The target was the ACT domain-containing protein from Phenylobacterium sp.

Target sequence: MTGPAAGAARRCFLIDASTESDALLRVLTPFAVQGVDLLEVTLVRTEGGICVRVETEGLDARRAETLTRRLEGLPVVIRVGLGWRAAAQAAA

Starting nanobody (VHH), numbered sequentially along the chain: EVQLVESGGGLVQPGRSLTLSCAASGFTSSSDAMGWYRQAPGKQRELVAAIDSRGTKYADSVKGRFTISRDNAKNSIYLQMNSLRPEDTALYYCMLRLRRNPDLPDEHFRYWGQGTQVTVSS

The two are predicted to dock like this:
Amino acid sequence: MTGPAAGAARRCFLIDASTESDALLRVLTPFAVQGVDLLEVTLVRTEGGICVRVETEGLDARRAETLTRRLEGLPVVIRVGLGWRAAAQAAA
Amino acid sequence: EVQLVESGGGLVQPGRSLTLSCAASGFTSSSDAMGWYRQAPGKQRELVAAIDSRGTKYADSVKGRFTISRDNAKNSIYLQMNSLRPEDTALYYCMLRLRRNPDLPDEHFRYWGQGTQVTVSS
């Protein structure tokens, strides 16, 4: 199922990662490689690592899913949540 | 952090049955949907079955053969797969959708499991 209509839709990624000193840089690298426009990056320390919230603009559903899979393949990444804001939604 | 643990895959003969399980944990916001997707080699991931508070949804290709169910106490879903066919061969992924920010109730996050392989072969 595709997400909301394309265009300037904002997408958010919640990325749980390990406590390695370069984890933030490793998490952000795929966004840079894919040329993704970042609106906001927030890092919060968690009990077992970090949680990075990355807010993007102009990222269509297919590219977002591809980026999610790439992030999930990083050794420092524990889990990725791919978010979107829906105006209307079919049942899941 | 959010975790999805899938199990129940395997190799079975056509016409046989399997039950897949997925347990979800590691979140404090409410889950608003869970489901099963599958991906066969060379194909895109497709919806198999989903369940939320309003009901269930099935792909046309599995209606009447597959049943999704949910155990809210265990935060788990199951997929009963009957009358399995070779074309059901795929990697089956658990999907979890939940809201994380109470101030943005229209913002949803989707999480995927690692997948459990189902192979239907003579």
């Amino acid at each position: 199922m595709t997400g909301p209509a394309a265009g300037a839709a904002r997408r958010c990624f919640l990325i749980d990662a390990s406590t390695e000193s370069d984890a933030l840089l490793r998490v952000l690298t795929p966004f840079a490689v894919q040329g993704v426009d970042l609106l906001e990056v927030t890092l919060v320390r968690t009990e077992g690592g970090i949680c990075v919230r990355v807010e993007t603009e102009g990222l269509d559903a297919r590219r977002a899913e591809t980026l999610t899979r790439r992030l999930e393949g990083l050794p420092v990444v524990i889990r990725v949540g791919l978010g979107w804001r829906a105006a209307a939604q079919a049942a899941a | 952090e959010v975790q999805l643990v899938e199990s129940g895959g395997g190799l079975v003969q056509p016409g046989r049955s399997l039950t897949l399980s997925c347990a979800a944990s590691g979140f404090t916001s409410s889950s608003d949907a869970m489901g099963w997707y599958r991906q066969a080699p060379g194909k895109q991931r497709e919806l198999v079955a989903a369940i939320d508070s309003r009901g269930t949804k099935y792909a046309d290709s599995v209606k009447g053969r597959f049943t999704i169910s949910r155990d809210n106490a265990k935060n788990s879903i199951y997929l009963q797969m009957n009358s399995l066919r070779p074309e059901d061969t795929a990697l089956y992924y658990c999907m979890l959708r939940l809201r994380r920010n109470p101030d943005l109730p229209d913002e949803h996050f989707r999480y995927w499991g690692q997948g459990t392989q189902v192979t239907v072969s003579s």

All structures and binding outcomes described here were computational predictions, and none was measured.

With R97W+D106P, the binder was predicted to hold the target less firmly than the starting design, which served as the first template. Both positions lay in CDR3, where R97 had rested against target W84 and D106 had made a main-chain hydrogen bond with target A86. Proline restricts the backbone and lacks an amide hydrogen, so it may have disturbed that pairing, but the candidate could not be placed reliably on the target.

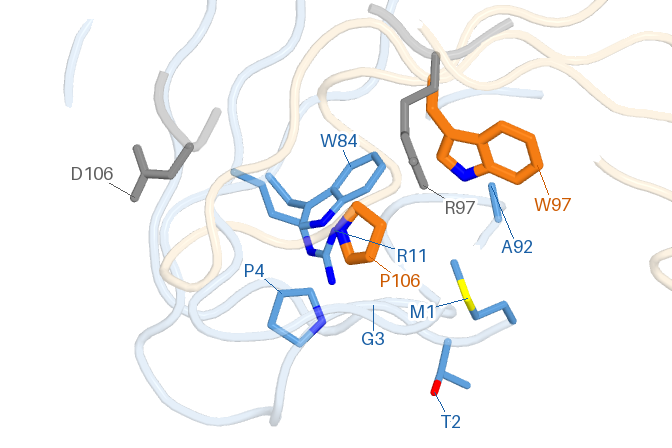
R97W+D106P laid onto the template's pose, with old side chains in gray, new ones in orange and target residues, including P4, R11 and W84, in blue. Dashes in these pictures mark polar contacts in a single prediction; a bond that most other predictions lack is treated as absent in the text.

Modelled binding dropped with R97D+N101G. Aspartate put a short, charged side chain where arginine had lain against target W84, while N101, also in CDR3, had made no lasting contact. No dependable complex emerged, leaving both lost packing and a more flexible loop as possible causes.

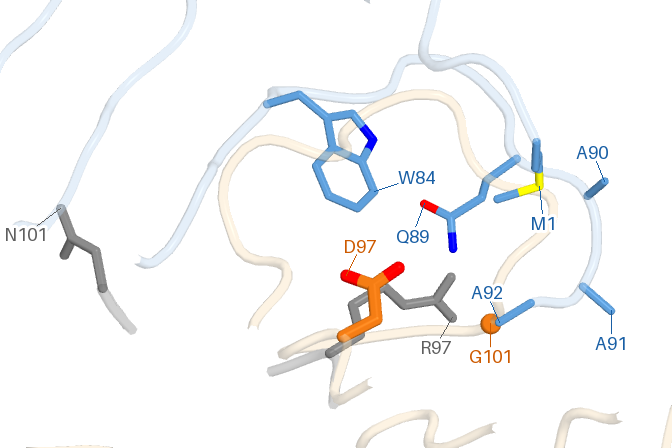
R97D+N101G superposed on the template's pose, near target M1, W84 and A92.

R97S+F109Y amounted to a predicted downgrade. Binder F109 had covered C12, L14, G81 and G83 on the target's strands, a largely nonpolar patch where the glycines leave room for a ring. A tyrosine hydroxyl might be costly to bury there, and serine would offer target W84 little surface, although the new binding mode was uncertain.

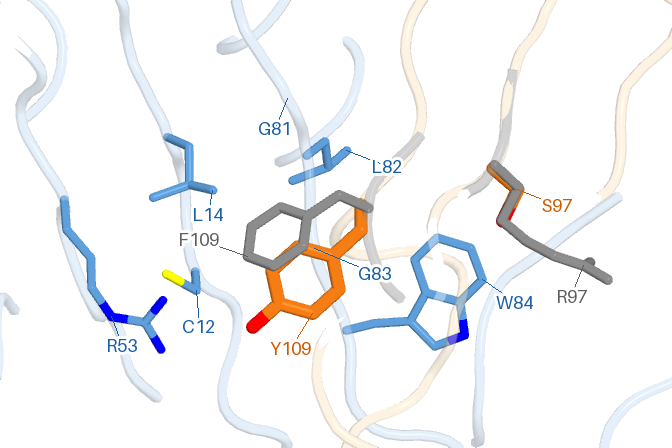
R97S+F109Y on the template's pose, with target C12, L14, G83 and W84.

Versus the template, R100Y+R110V was probably the weaker binder in the model. In CDR3, R100 had touched target L14, while R110 had formed a salt bridge with E65 on a target helix, paired its backbone with target L82 and leaned on target W84. The candidate's position was unresolved, but valine could not have kept the salt bridge.

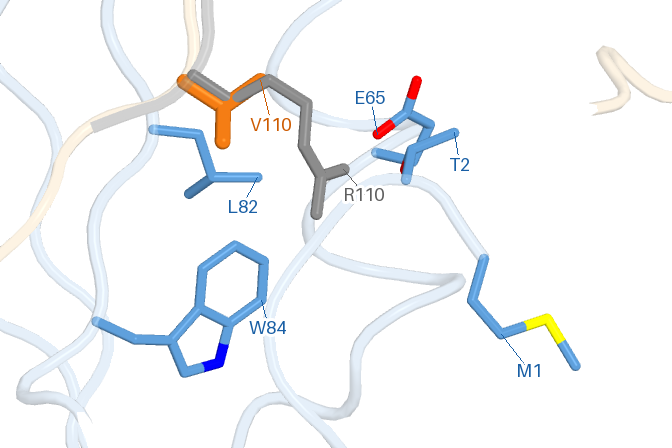
R110V beside target E65, L82 and W84.

With E107V+F109I, the binder was expected to grip less firmly, and it found no convincing orientation. Valine removed the charge with which E107, lying against target R85, had paired with target R53. Isoleucine replaced the flat ring over the target's glycines with a branched chain, and either change could have been responsible.

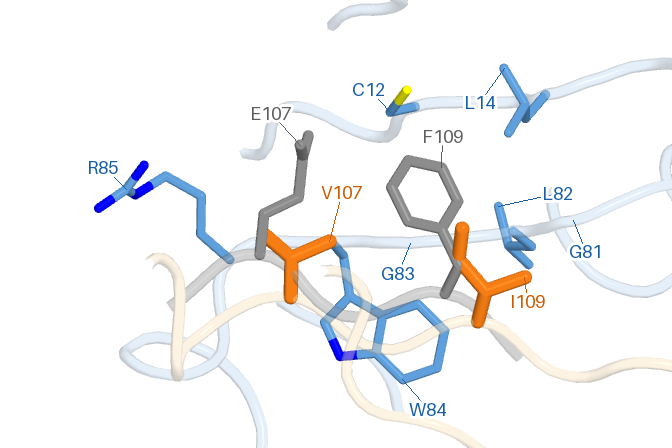
E107V+F109I with target C12, L14, G83 and R85.

Computed binding fell when R97W+F109A was tried. Alanine would leave most of the patch around target C12 and L14 uncovered, and any stacking of the new tryptophan on target W84 apparently did not compensate. No trustworthy structure was available to check this reading.

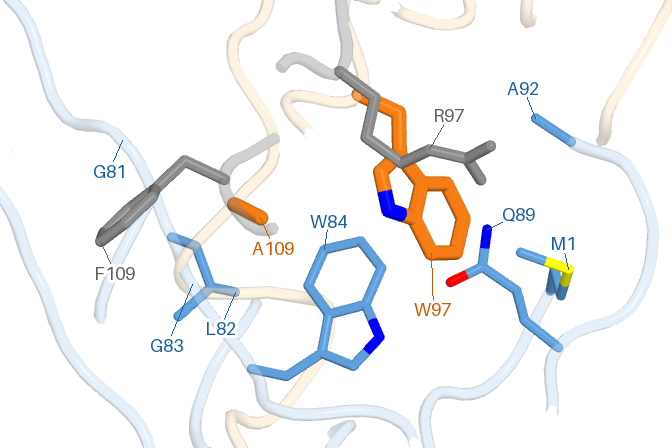
R97W+F109A overlaid on the template's pose, near target G81, G83 and W84.

The model treated R97S+D106S as a step down in binding and left its placement unclear. Serine could in principle preserve the backbone bond from position 106 to target A86. Reduced packing between position 97 and target W84 was therefore a plausible cause, although the mutations were not separated.

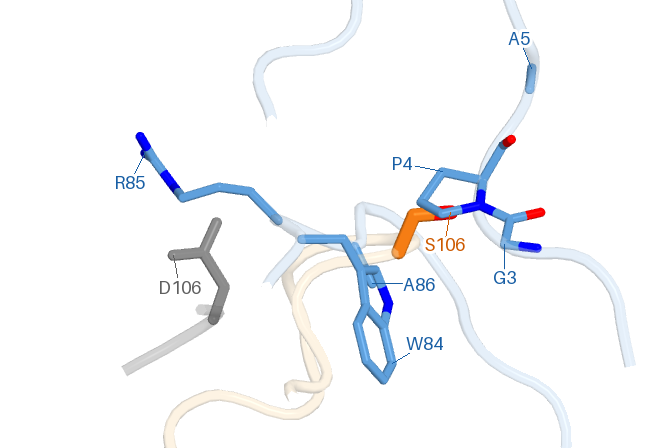
D106S on the template's pose, beside target W84, R85 and A86.

Relative to the template, H108F+F109A was predicted to be the weaker binder. H108 had met target W84 through both packing and a main-chain hydrogen bond, which phenylalanine could also supply. Removing the neighbouring ring from the patch around target C12 and L14 seemed the likelier problem, but the complex was too uncertain to confirm it.

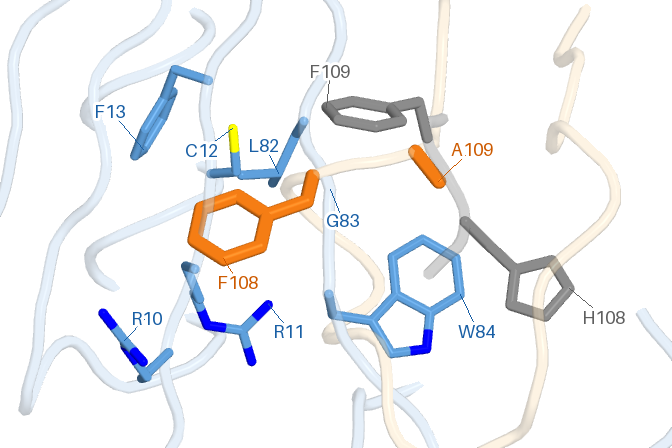
H108F+F109A laid onto the template's pose, with target R11, C12, G83 and W84.

With R97I+L104Y, the binder held the target far more firmly in the prediction. I97 kept the contact with target W84, now through a wholly nonpolar side chain. Further along CDR3, L104 had only grazed target R85, whereas Y104 packed against it, as aromatic rings often do with arginine. Binder R110 also gained packing with target L82, and binder W112 a backbone hydrogen bond to target R79. The loop seemed better seated, though neither mutation could be credited alone, and this candidate became the template.

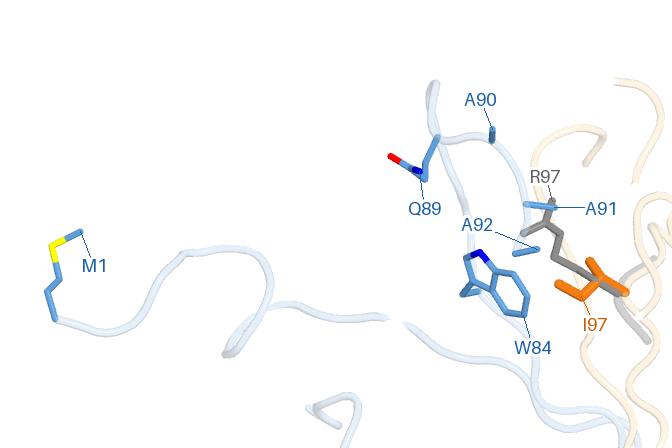
R97I near target M1, W84 and Q89 to A92.

Predicted binding dropped sharply with A33V+F109M, and no reliable complex was obtained. A33, in CDR1, had no persistent target contact, so any effect there was presumably indirect. Binder F109 had spanned target C12, L14 and G81 to G83, a surface that flexible methionine may cover less well than a rigid ring.

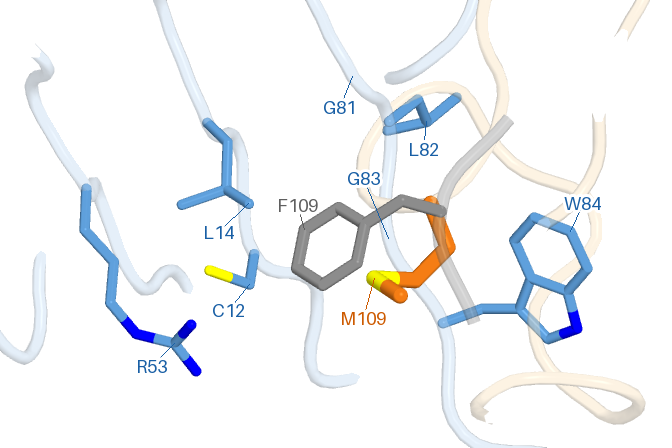
F109M superposed on the template's pose, over target C12, L14 and G81 to G83.

E107F+H108F represented an upgrade to modelled binding. Binder E107 had formed a salt bridge with target R53 but had also sat near the like-charged target E55. F107 gave up both interactions and spread across target R11, C12, G83, W84 and R85, suggesting that broad packing suited this site better than a compromised ion pair. F108 retained the histidine's backbone bond and packing with target W84 and also reached target A86. The binder shifted, bringing Y104 against target R53, while R100 lost target L14 and W112 lost its bond to target R79. Both mutations were carried into the new template, with their separate contributions unknown.

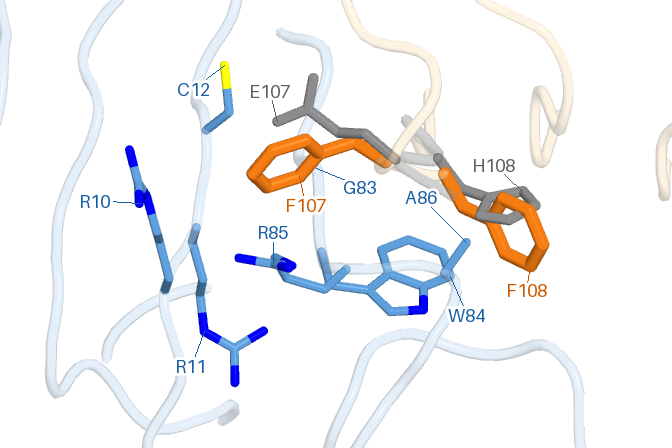
E107F+H108F against target R11, C12 and G83 to A86.

Against this template, I97M+Y104N was expected to be much the weaker binder. M97 still lay on target W84 and also touched target A92, and binder W112 regained its bond to target R79. N104, however, made no stable contact where tyrosine had covered target L14 and R53, so the missing ring offered the more likely explanation.

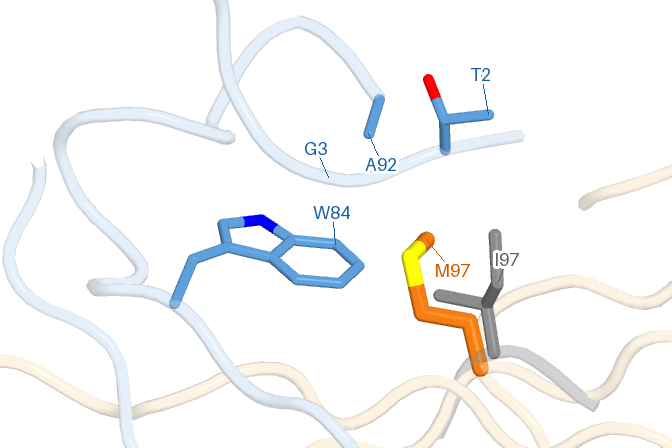
I97M among target T2, G3, W84 and A92.

With Y104D+F109W, the computed hold on the target was less firm. D104 exchanged packing on target L14 and R53 for a salt bridge with target R85. W109 kept the phenylalanine's contacts and added target F13, G81 and L82. Elsewhere, binder V2 gained packing with target R79 and binder F107 lost target R11. The added contacts thus brought no net benefit, perhaps because an ion pair could not replace the tyrosine or because tryptophan crowded the loop.

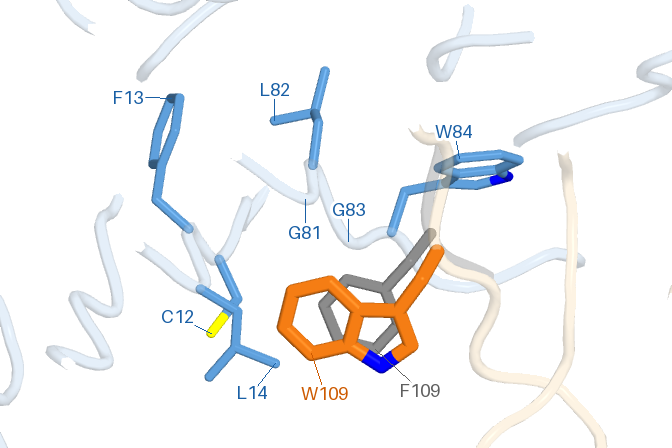
F109W over target C12, F13, L14 and G81 to W84.

Binding declined, according to the model, with R99Q+Y111W. In CDR3, R99 had merely brushed target T2, and glutamine made no regular contact. W111 covered target R79, V80 and G81 as the tyrosine had, and extended to target L14. These contacts did not explain the decline.

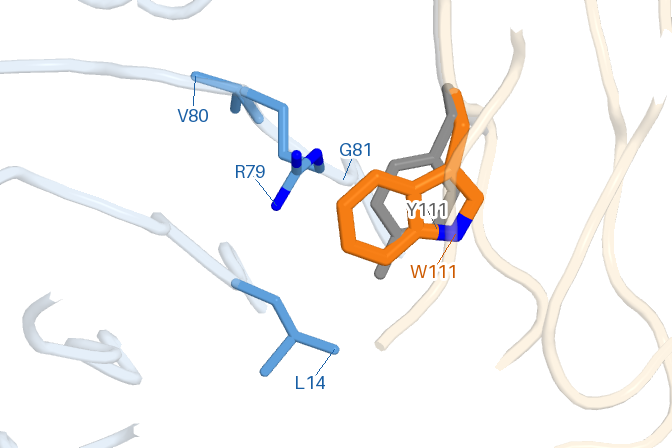
Y111W beside target L14, R79, V80 and G81.

I97W+F107E was a large predicted downgrade. W97 stayed on target W84 and hydrogen-bonded to the backbone of target T2. E107 recovered the salt bridge with target R53, along with its proximity to target E55, but packed only against target C12 and R85. As the binder shifted, its F108 and R110 both lost their packing on target W84. These losses appeared to outweigh several gains, including a salt bridge from binder R100 to target D16 and a hydrogen bond from binder Y104 to target E40.

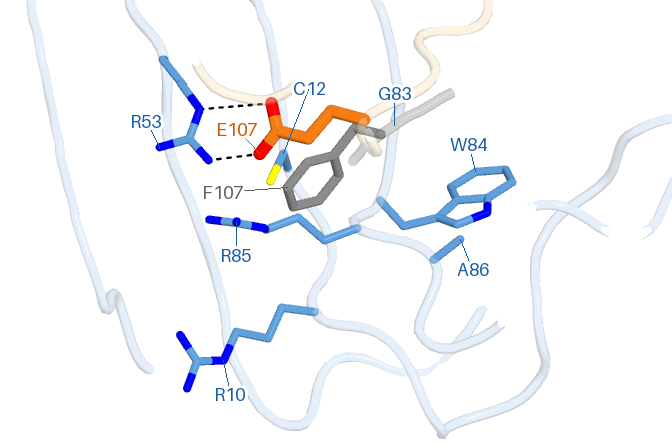
F107E with target R10, C12, R53 and R85.

Compared with the template, Y104P+F109A was probably a far weaker binder, as modelled. It removed one ring from target L14 and R53 and another from target C12, L14 and G83. No credible arrangement was found, but the smaller replacements could hardly have covered the same surface, and proline may also have reshaped CDR3.

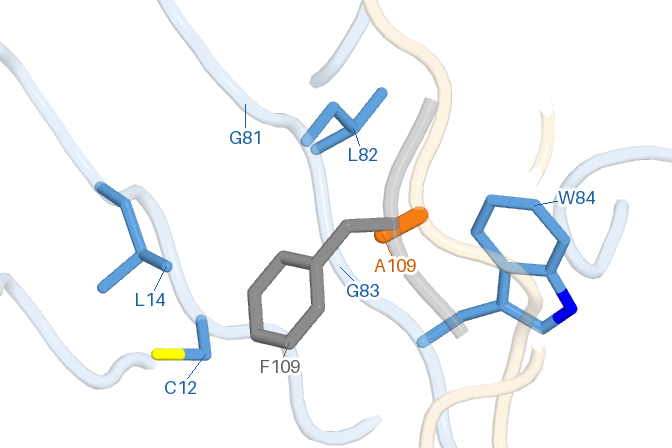
F109A on the template's pose, near target C12, L14 and G83.

With I97D+F107E, the binder was predicted to hold on far less firmly. D97 still touched target W84, though a carboxylate is a poor partner for an aromatic face. E107 again paired with target R53 near target E55, keeping only target R85 among the ring's packing partners, and binder R110 lost its salt bridge with target E65. Exchanging nonpolar surface for negative charge plausibly accounted for the result.

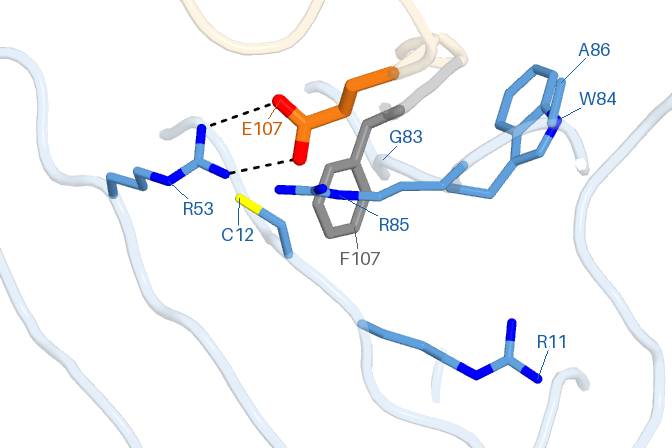
F107E beside target R11, C12, R53 and R85.

Modelled binding fell steeply with I97Y+F107E, and the bound orientation was uncertain. Tyrosine replaced the compact isoleucine at target W84, while glutamate removed the ring that had stretched from target R11 to R85. F107E had now accompanied a large loss alongside three different residues at position 97, which implicated it without isolating it.

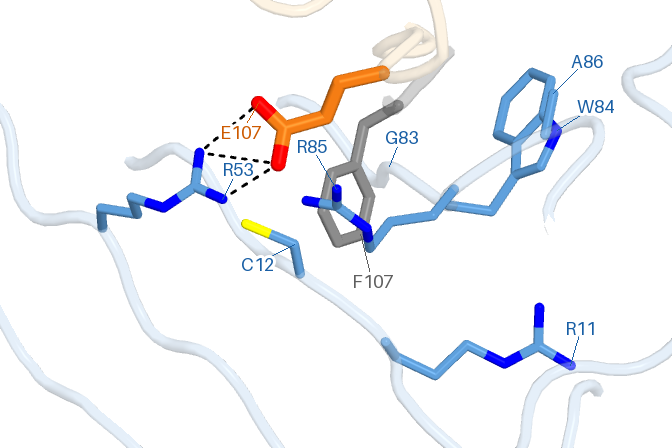
F107E near target R53, G83, W84 and R85.

The highest-ranked design in the series carried R97I+L104Y+E107F+H108F. It was predicted to bind far better than the starting design, with moderate confidence in the modelled interface.

Final sequence: EVQLVESGGGLVQPGRSLTLSCAASGFTSSSDAMGWYRQAPGKQRELVAAIDSRGTKYADSVKGRFTISRDNAKNSIYLQMNSLRPEDTALYYCMLILRRNPDYPDFFFRYWGQGTQVTVSS

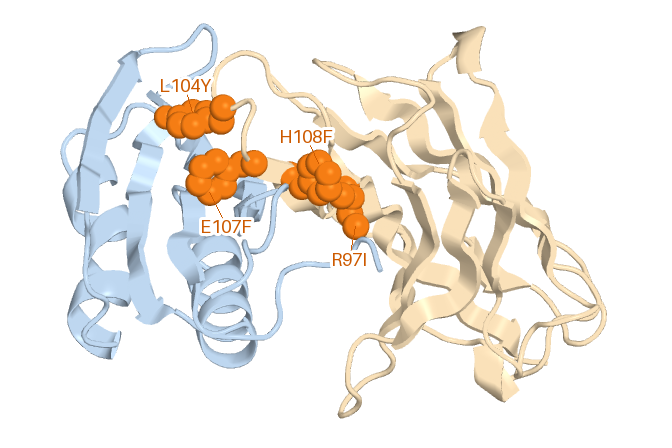
The whole final complex, with the target in pale blue, the binder in pale orange and the side chains that differ from the start as orange spheres.

Overall, the predictions favored a CDR3 that ran along the target from R79 to A86, with main-chain bonds from binder D106, F108 and R110 to target A86, W84 and L82, respectively. On that frame they favored aromatic side chains: Y104 against target L14 and R53, F107 across target R11, C12 and G83 to R85, F108 on target W84 and A86, F109 over target C12, L14 and G83, and Y111 along target R79 to G81. The preferred design also flanked target W84 with a compact, nonpolar I97 and with R110, whose charge paired with target E65.

The predictions disfavored candidates that removed the ring at binder position 104 or 109, restored glutamate at 107 or gave up R110. Extra bulk was no general remedy, since every candidate with tryptophan at 97, 109 or 111 ranked below its template. Because the mutations always came in pairs, these preferences applied most securely to combinations, and the favored one joined backbone pairing and the R110 salt bridge to broad packing by phenylalanine and tyrosine.